Biochemist: The target is a TlpA family protein disulfide reductase from Sphingomonadales.

Target sequence: MLASPVLAKPPKVGQPAPPFSAKLLDGTKISSADLAGKVVIINFWATWCAPCREEMPLLGTWMKVNGPNGLMIIAVTQEMGLPLAKLKKVTDPIGLPISNSFRGNYADLGGVPTNYVIDRGGVLRYAKAGAFTIEQLNALLLPLLNTPAPASAMSPATAP

Starting minibinder: RRRFPLRIFERMLEYIDERPEKYRRYYDDDPDDEDLADIAGVFLRQFGRMADFLKRALKRLRRR

This is the structural model for those sequences.
């Protein structure tokens, strides 16, 4: 019937995560390629979303402690007209990278918060609307961080 | 092997223990935006809940 929709697939748990890029509030640009070998969370949130606000300290604490262990979390808002300098003051002590400019085949899944979790091999392992509890996030992240990146994450030697 | 979660939880609790002072400075300096002050209050409350959870989890992981 229509050829164009057949070319795009929604992200699906167990499959390679779609590529993405984000610009953080400080102007830093991050792409999915920059994050190869890391566990990645893409979090969609909004300032008016009470469950989002409740989970952000949890995410920020994980980011701060486990950034050196290969965790990256990007909290994406699509809100317009935010007082960004004031918002940054309130969010900076959390330690969570914030983006207002995101491109990728990812969407909120019927609301915020929506979290996507990508393992070190680039495979999507979680895609759901709803805030993490501390127990859920601990159960999800600890095994993922304890699993080494696959050697192919750097593609060092397909010697011809 | 016991002990990847133990070290992570200990480091998380250390980080969380510093958060109230970071937000006290925010409120002391110029808390004139009511909506953003409410957001900061929510963040402080959640850090407290996380600390309580982690203390209980560490007690269970350390039990002999």
């Amino acid at each position: 019937m229509l050829a164009s929709p057949v070319l795009a697939k929604p992200p699906k748990v167990g499959q390679p995560a779609p590529p993405f890029s984000a610009k953080l509030l400080d102007g830093t640009k991050i792409s999915s390629a920059d994050l190869a070998g890391k566990v990645v969370i893409i979090n969609f949130w909004a300032t008016w979303c009470a469950p989002c606000r409740e989970e952000m300290p949890l995410l920020g604490t994980w980011m701060k402690v486990n950034g050196p262990n290969g965790l990256m979390i990007i909290a994406v808002t699509q809100e317009m007209g935010l007082p960004l300098a004031k918002l940054k003051k309130v969010t900076d002590p959390i330690g969570l990278p914030i983006s207002n400019s995101f491109r990728g085949n990812y969407a909120d899944l019927g609301g915020v918060p929506t979290n996507y979790v990508i393992d070190r091999g680039g495979v999507l392992r979680y895609a759901k609307a709803g805030a993490f509890t501390i127990e859920q996030l601990n159960a999800l992240l600890l095994p993922l961080l304890n699993t080494p990146a696959p050697a192919s994450a750097m593609s060092p030697a397909t010697a011809p | 092997r016991r002990r990847f979660p133990l070290r992570i939880f200990e480091r998380m609790l250390e980080y969380i223990d510093e958060r109230p002072e970071k937000y006290r400075r925010y409120y002391d300096d110029d808390p004139d935006d009511e909506d953003l002050a409410d957001i900061a209050g929510v963040f402080l409350r959640q850090f407290g809940r996380m600390a309580d959870f982690l203390k209980r989890a560490l007690k269970r992981l350390r039990r002999r």

All structures and outcomes here come from computation, not measurement.

What happens when the binder's tyrosine 23 goes to arginine and isoleucine 39 to leucine?

Structural biologist: Predicted binding is weaker. In helix 1, Tyr23 lies against target Pro93 and hydrogen-bonds to the Val90 backbone; arginine does neither, and binder Tyr15 loses its hydrogen bonds nearby. In helix 2, Leu39 keeps isoleucine's contacts and adds target Trp45, making arginine the likelier cause.

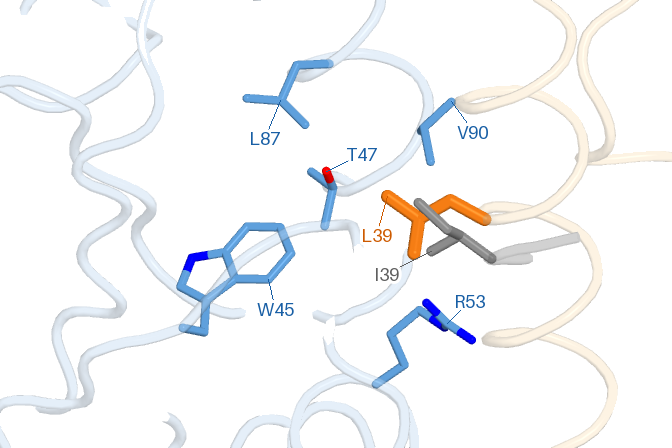
Isoleucine 39 to leucine near target Trp45, Arg53 and Val90, with the old side chain gray, the new orange and target residues blue. Throughout, dashed lines are the polar contacts of just the one model drawn; only those that persist from model to model count as bonds in the text.

Biochemist: And proline 5 to alanine, aspartate 32 to glutamate, glutamine 46 to glutamate and phenylalanine 47 to leucine?

Structural biologist: The predicted effect is negative. Ala5 settles against target Leu142, and Leu47 retains target Pro57 and Ile94. But Glu46, in helix 2, puts a negative charge beside target Glu54. Repulsion may outweigh a new salt bridge from binder Arg45 to that glutamate.

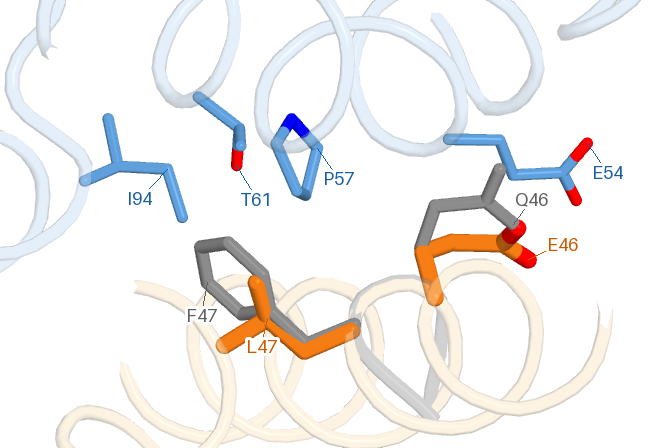
Glutamine 46 to glutamate and phenylalanine 47 to leucine, near target Glu54, Pro57 and Ile94.

Biochemist: What about phenylalanine 9 to leucine and glutamine 46 to tyrosine?

Structural biologist: The modelled interaction gets much weaker, with no reliable pose. Originally Phe9, in helix 1, meets target Asn138, while Gln46 meets target Glu54 and Pro57. Either losing one ring or accommodating the other could be responsible.

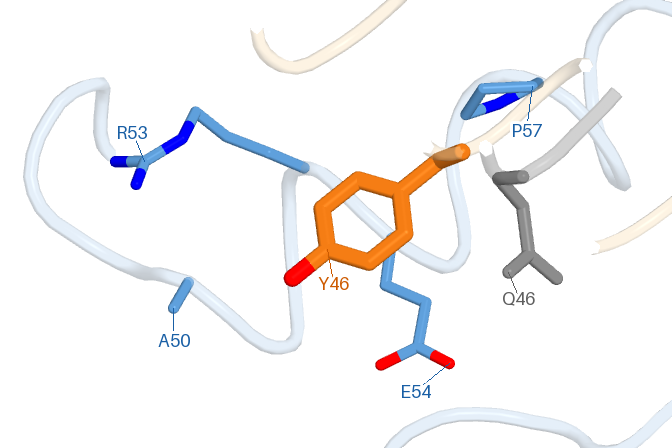
Glutamine 46 to tyrosine, near target Glu54 and Pro57.

Biochemist: Isoleucine 16 to lysine, with tyrosine 26 to phenylalanine?

Structural biologist: Predicted binding is far weaker, and the binder's placement is uncertain. These helix 1 positions normally touch target Thr61 and the Lys89–Val90 pair, respectively. Introducing a charge seems more disruptive than removing a hydroxyl.

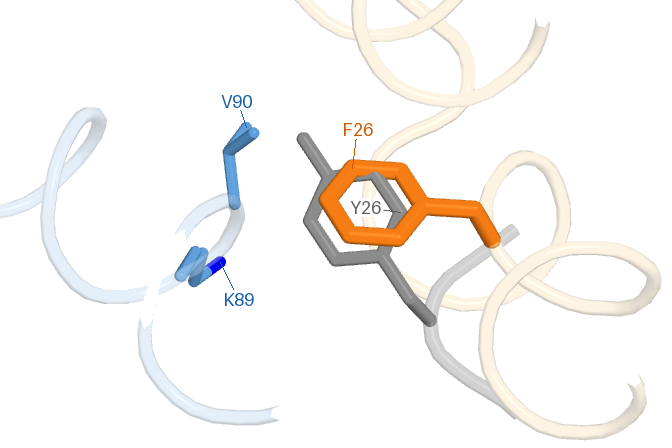
Tyrosine 26 to phenylalanine, beside target Lys89 and Val90.

Biochemist: How about isoleucine 8 to tyrosine, methionine 12 to isoleucine, tyrosine 26 to methionine and alanine 40 to isoleucine?

Structural biologist: The modelled interaction gets weaker. In helix 1, Tyr8 replaces nonpolar contact with target Trp62 by hydrogen bonds to it and Asn66, while Ile12 no longer reaches target Thr61. Met26 adds target Pro93; Ile40 finds no lasting partner. These mixed changes reveal no clear cause.

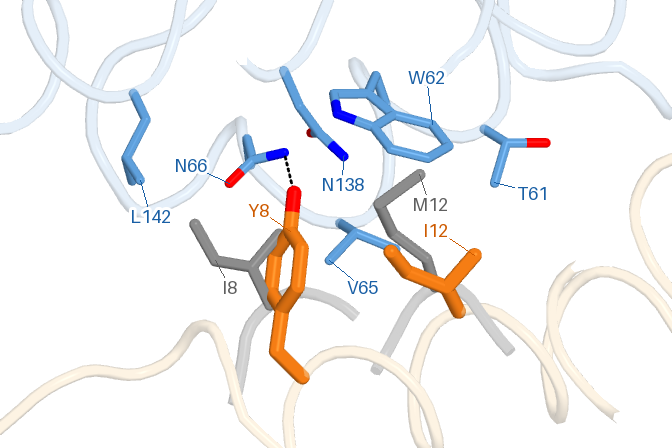
Isoleucine 8 to tyrosine and methionine 12 to isoleucine, near target Thr61, Trp62 and Asn66.

Biochemist: Take phenylalanine 9 to methionine, aspartate 33 to valine, leucine 36 to aspartate and glutamine 46 to asparagine.

Structural biologist: The predicted effect is strongly negative, leaving no trustworthy pose. Asp36 puts charge where helix 2 rested on target Lys86 and Leu87, which may be costly, but positions 9 and 46 are suspects again.

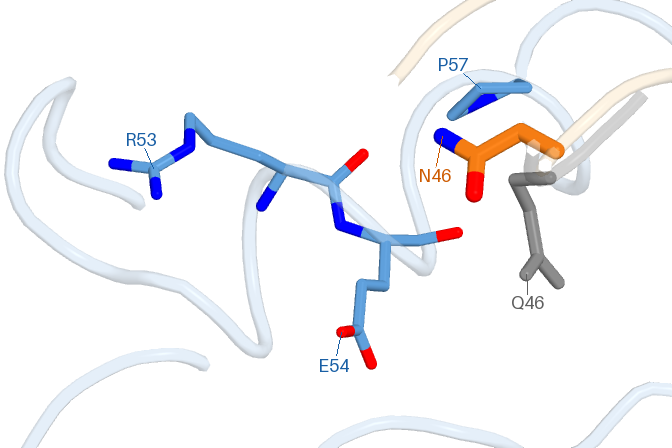
Glutamine 46 to asparagine, overlaid on the earlier pose near target Glu54 and Pro57.

Biochemist: What of arginine 19 to methionine, with tyrosine 26 to phenylalanine?

Structural biologist: Predicted binding is stronger, and both carry forward in the best design so far. In helix 1, Met19 gives up arginine's hydrogen bond to the target's Pro93 backbone, while Phe26 keeps target Lys89 and Val90. The contacts don't explain the gain, though it points to Lys16 as the earlier problem.

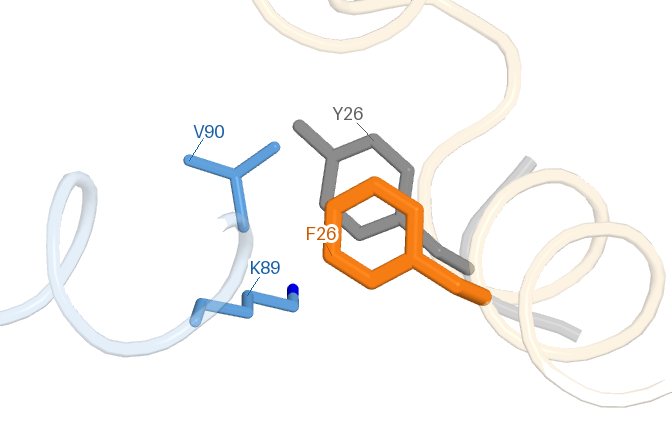
Tyrosine 26 to phenylalanine, against target Lys89 and Val90.

Biochemist: From there, isoleucine 16 to threonine and methionine 19 to tryptophan?

Structural biologist: The modelled interaction gets much weaker. Thr16 only grazes target Thr61. Trp19 reaches target Ile94 while binder Phe47 loses it, so the bulky ring may displace useful packing.

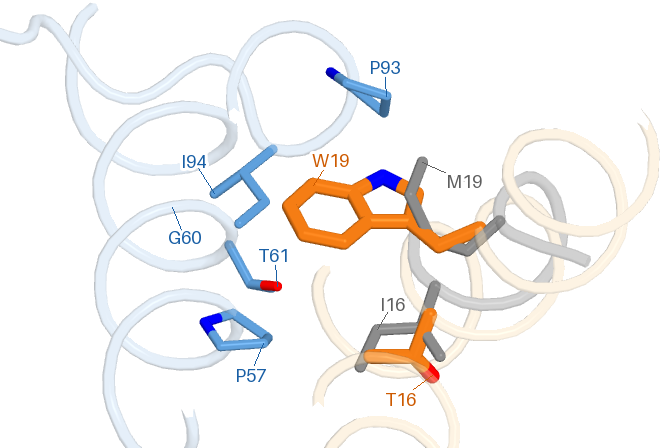
Isoleucine 16 to threonine and methionine 19 to tryptophan, near target Thr61 and Ile94.

Biochemist: Methionine 12 to leucine, methionine 19 to serine, tyrosine 23 to phenylalanine and phenylalanine 26 to tryptophan?

Structural biologist: That mutant's predicted binding is far weaker. Leu12 and Trp26 preserve their partners, but Ser19 leaves the interface, and Phe23, though touching target Pro93 and Ile94, cannot hydrogen-bond to Val90. Such modest changes hardly explain so large a drop.

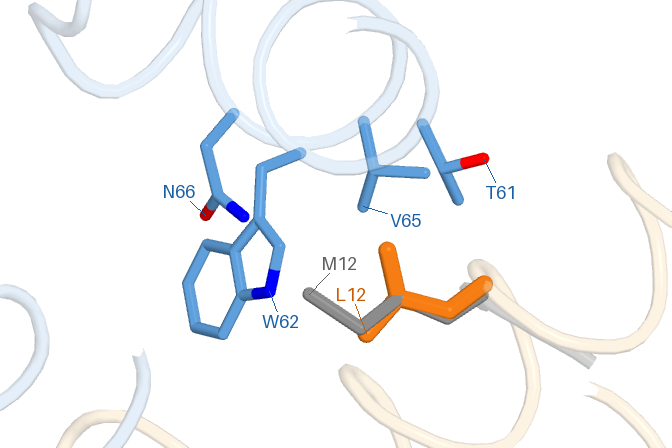
Methionine 12 to leucine, beside target Thr61, Trp62 and Val65.

Biochemist: And arginine 11 to glutamate, methionine 12 to aspartate, tyrosine 15 to leucine and phenylalanine 53 to asparagine?

Structural biologist: The predicted effect is sharply negative, with no dependable pose. The helix 1 substitutions put acids by target Val65 and remove Tyr15's hydrogen bonds to the target's Pro93 and Ile94 backbone. Helix 2 loses its ring against target Ile134. Any of these could matter.

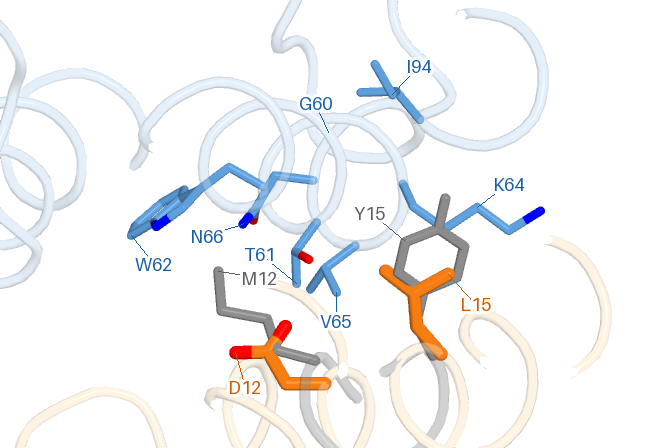
Tyrosine 15 to leucine and methionine 12 to aspartate, near target Thr61, Val65 and Ile94.

Biochemist: What about arginine 2 to lysine, phenylalanine 4 to methionine, tyrosine 23 to leucine and phenylalanine 47 to valine?

Structural biologist: Predicted binding is weaker. Position 2 stays outside the interface, and Met4, in the same opening loop, lets go of target Leu142 and Leu145. Leu23 lacks tyrosine's hydrogen bond, and Val47 scarcely reaches target Pro57. Losing these rings probably leaves nonpolar surface uncovered.

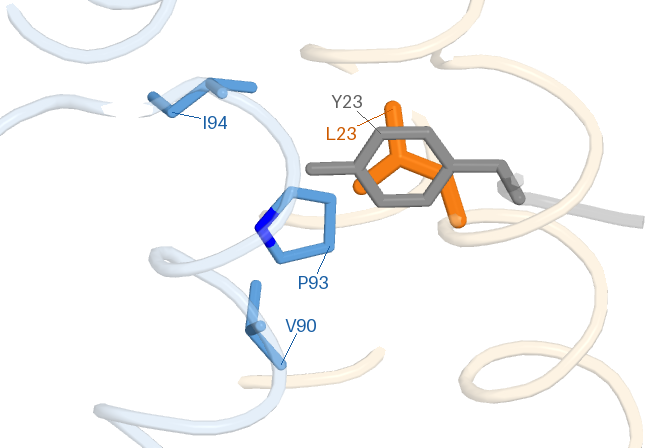
Tyrosine 23 to leucine, near target Val90 and Pro93.

Biochemist: Arginine 11 to proline and glutamine 46 to glutamate?

Structural biologist: Here the modelled interaction gets weaker. Pro11 still touches target Val65 but may distort helix 1. Glu46 again sits near target Glu54, consistent with repulsion, although this substitution is not isolated.

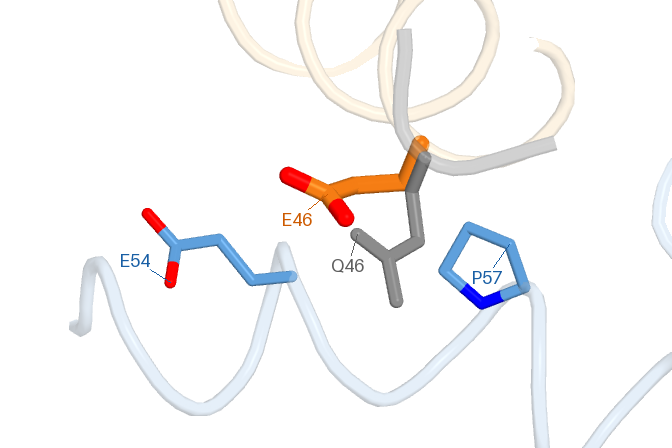
Glutamine 46 to glutamate, beside target Glu54 and Pro57.

Biochemist: How about methionine 12 to glutamine and phenylalanine 26 to leucine?

Structural biologist: The predicted effect is positive, so both enter the best design so far. Gln12 keeps target Thr61 and Val65 but releases Trp62; Leu26 keeps target Lys89 and trades Val90 for Pro93. Leucine may suit proline's nonpolar ring, but credit cannot be separated.

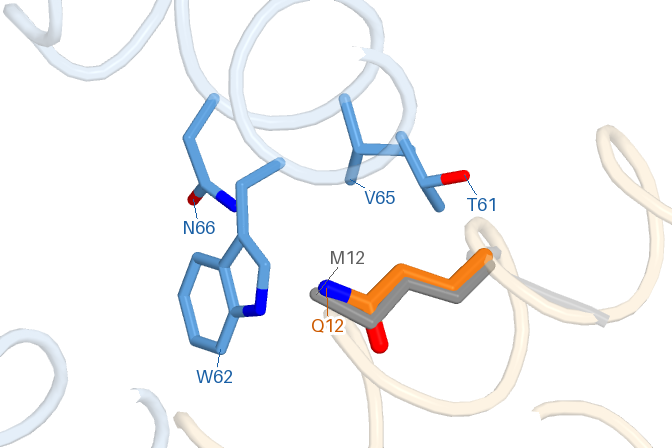
Methionine 12 to glutamine, near target Thr61, Trp62 and Val65.

Biochemist: Phenylalanine 4 to valine, phenylalanine 9 to tyrosine, aspartate 33 to asparagine and arginine 49 to glutamine?

Structural biologist: Predicted binding is much weaker. Tyr9 hydrogen-bonds to target Asn138, and Gln49 loses only a glancing contact. However, the smaller Val4 misses target Leu145 and Asn146, and Asn33, in the connecting loop, forfeits a salt bridge to target Lys86. Those losses plausibly dominate.

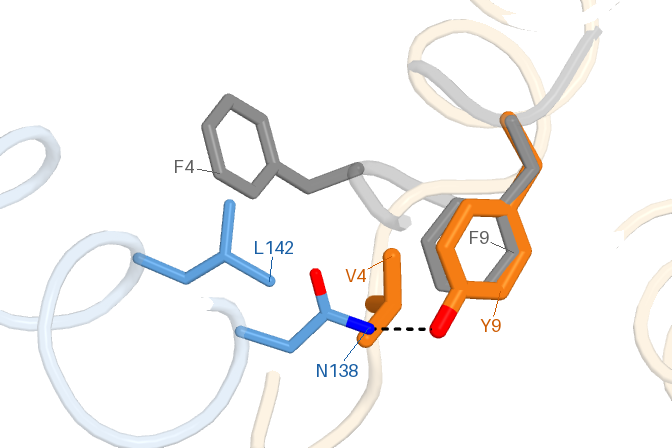
Phenylalanine 4 to valine and phenylalanine 9 to tyrosine near target Asn138 and Leu142, with the old binder overlaid on the new pose.

Biochemist: And arginine 1 to methionine, with phenylalanine 47 to tyrosine?

Structural biologist: Predicted binding is essentially unchanged, and neither is kept. Position 1 has no stable partner either way. Tyr47 loses target Ile94 but still covers Pro57, which may suffice.

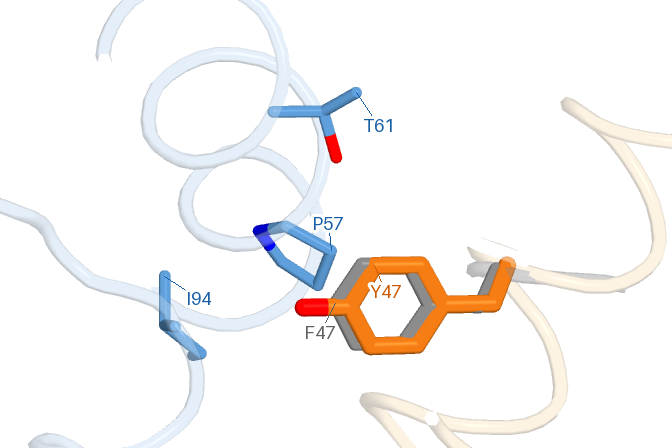
Phenylalanine 47 to tyrosine, near target Pro57 and Ile94.

Biochemist: Tyrosine 23 to methionine and leucine 26 to tryptophan?

Structural biologist: The predicted effect is about neutral, so the best design so far stands. Trp26 keeps target Lys89 and Pro93, while Met23 retains only Pro93. Tyrosine's hydrogen bond is apparently dispensable in this combination.

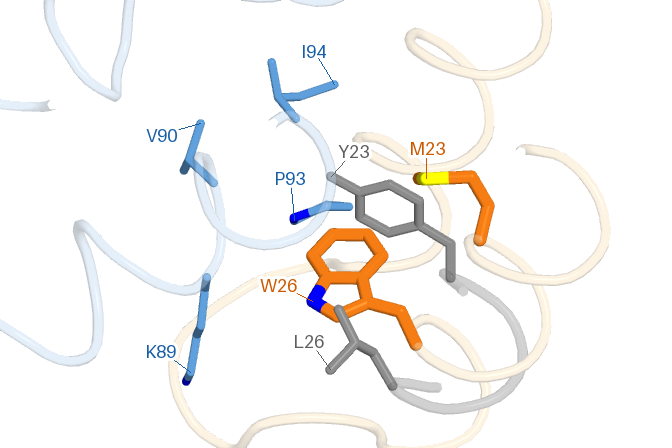
Leucine 26 to tryptophan and tyrosine 23 to methionine, near target Lys89, Val90 and Pro93.

Biochemist: What about phenylalanine 9 to tyrosine, isoleucine 39 to threonine, valine 42 to leucine and methionine 50 to isoleucine?

Structural biologist: The modelled interaction gets stronger, and all are kept. Tyr9 both rests on and hydrogen-bonds to target Asn138. In helix 2, Thr39 retains target Val90, and Leu42 retains target Arg53 and Glu54. Ile50 releases target Thr61 but holds Pro57, Leu58 and Ile134, while binder Phe43 gains target Thr91. The helices may seat better, though no substitution is isolated.

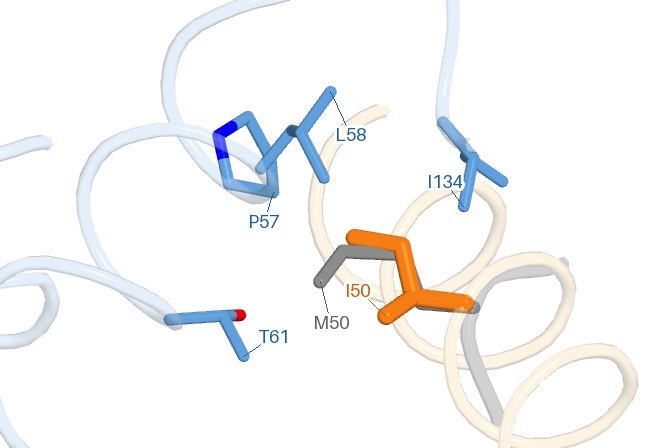
Methionine 50 to isoleucine, among target Pro57, Leu58, Thr61 and Ile134.

Biochemist: Which design is best overall?

Structural biologist: That mutant, with a confidently modelled interface and far stronger predicted binding than the start: RRRFPLRIYERQLEYIDEMPEKYRRLYDDDPDDEDLADTAGLFLRQFGRIADFLKRALKRLRRR

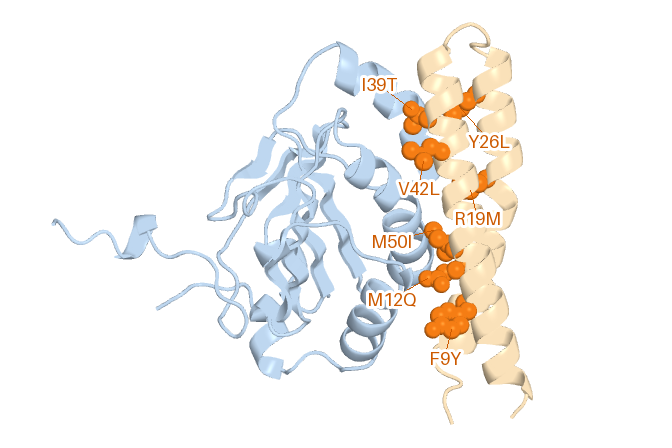
The final complex, with the target pale blue, the binder pale orange and side chains differing from the start as orange spheres.

Biochemist: What does this target want from a binder?

Structural biologist: The predictions favor broad nonpolar coverage: binder rings at 43 and 47 around target Pro57, Ile50 and Phe53 against target Ile134, and Phe4 against target Leu142 and Leu145. Tyrosines at binder positions 9, 15 and 23 add hydrogen bonds to target Asn138 and the Ile94 and Val90 backbone. Neutral glutamine suits binder positions 12 and 46, and leucine suits 26.

They argue against an acid facing target Glu54, charge at binder positions 16 or 36, shrinking Phe4 or Phe47, and proline midway along helix 1. Since substitutions always come in groups, these remain inferences.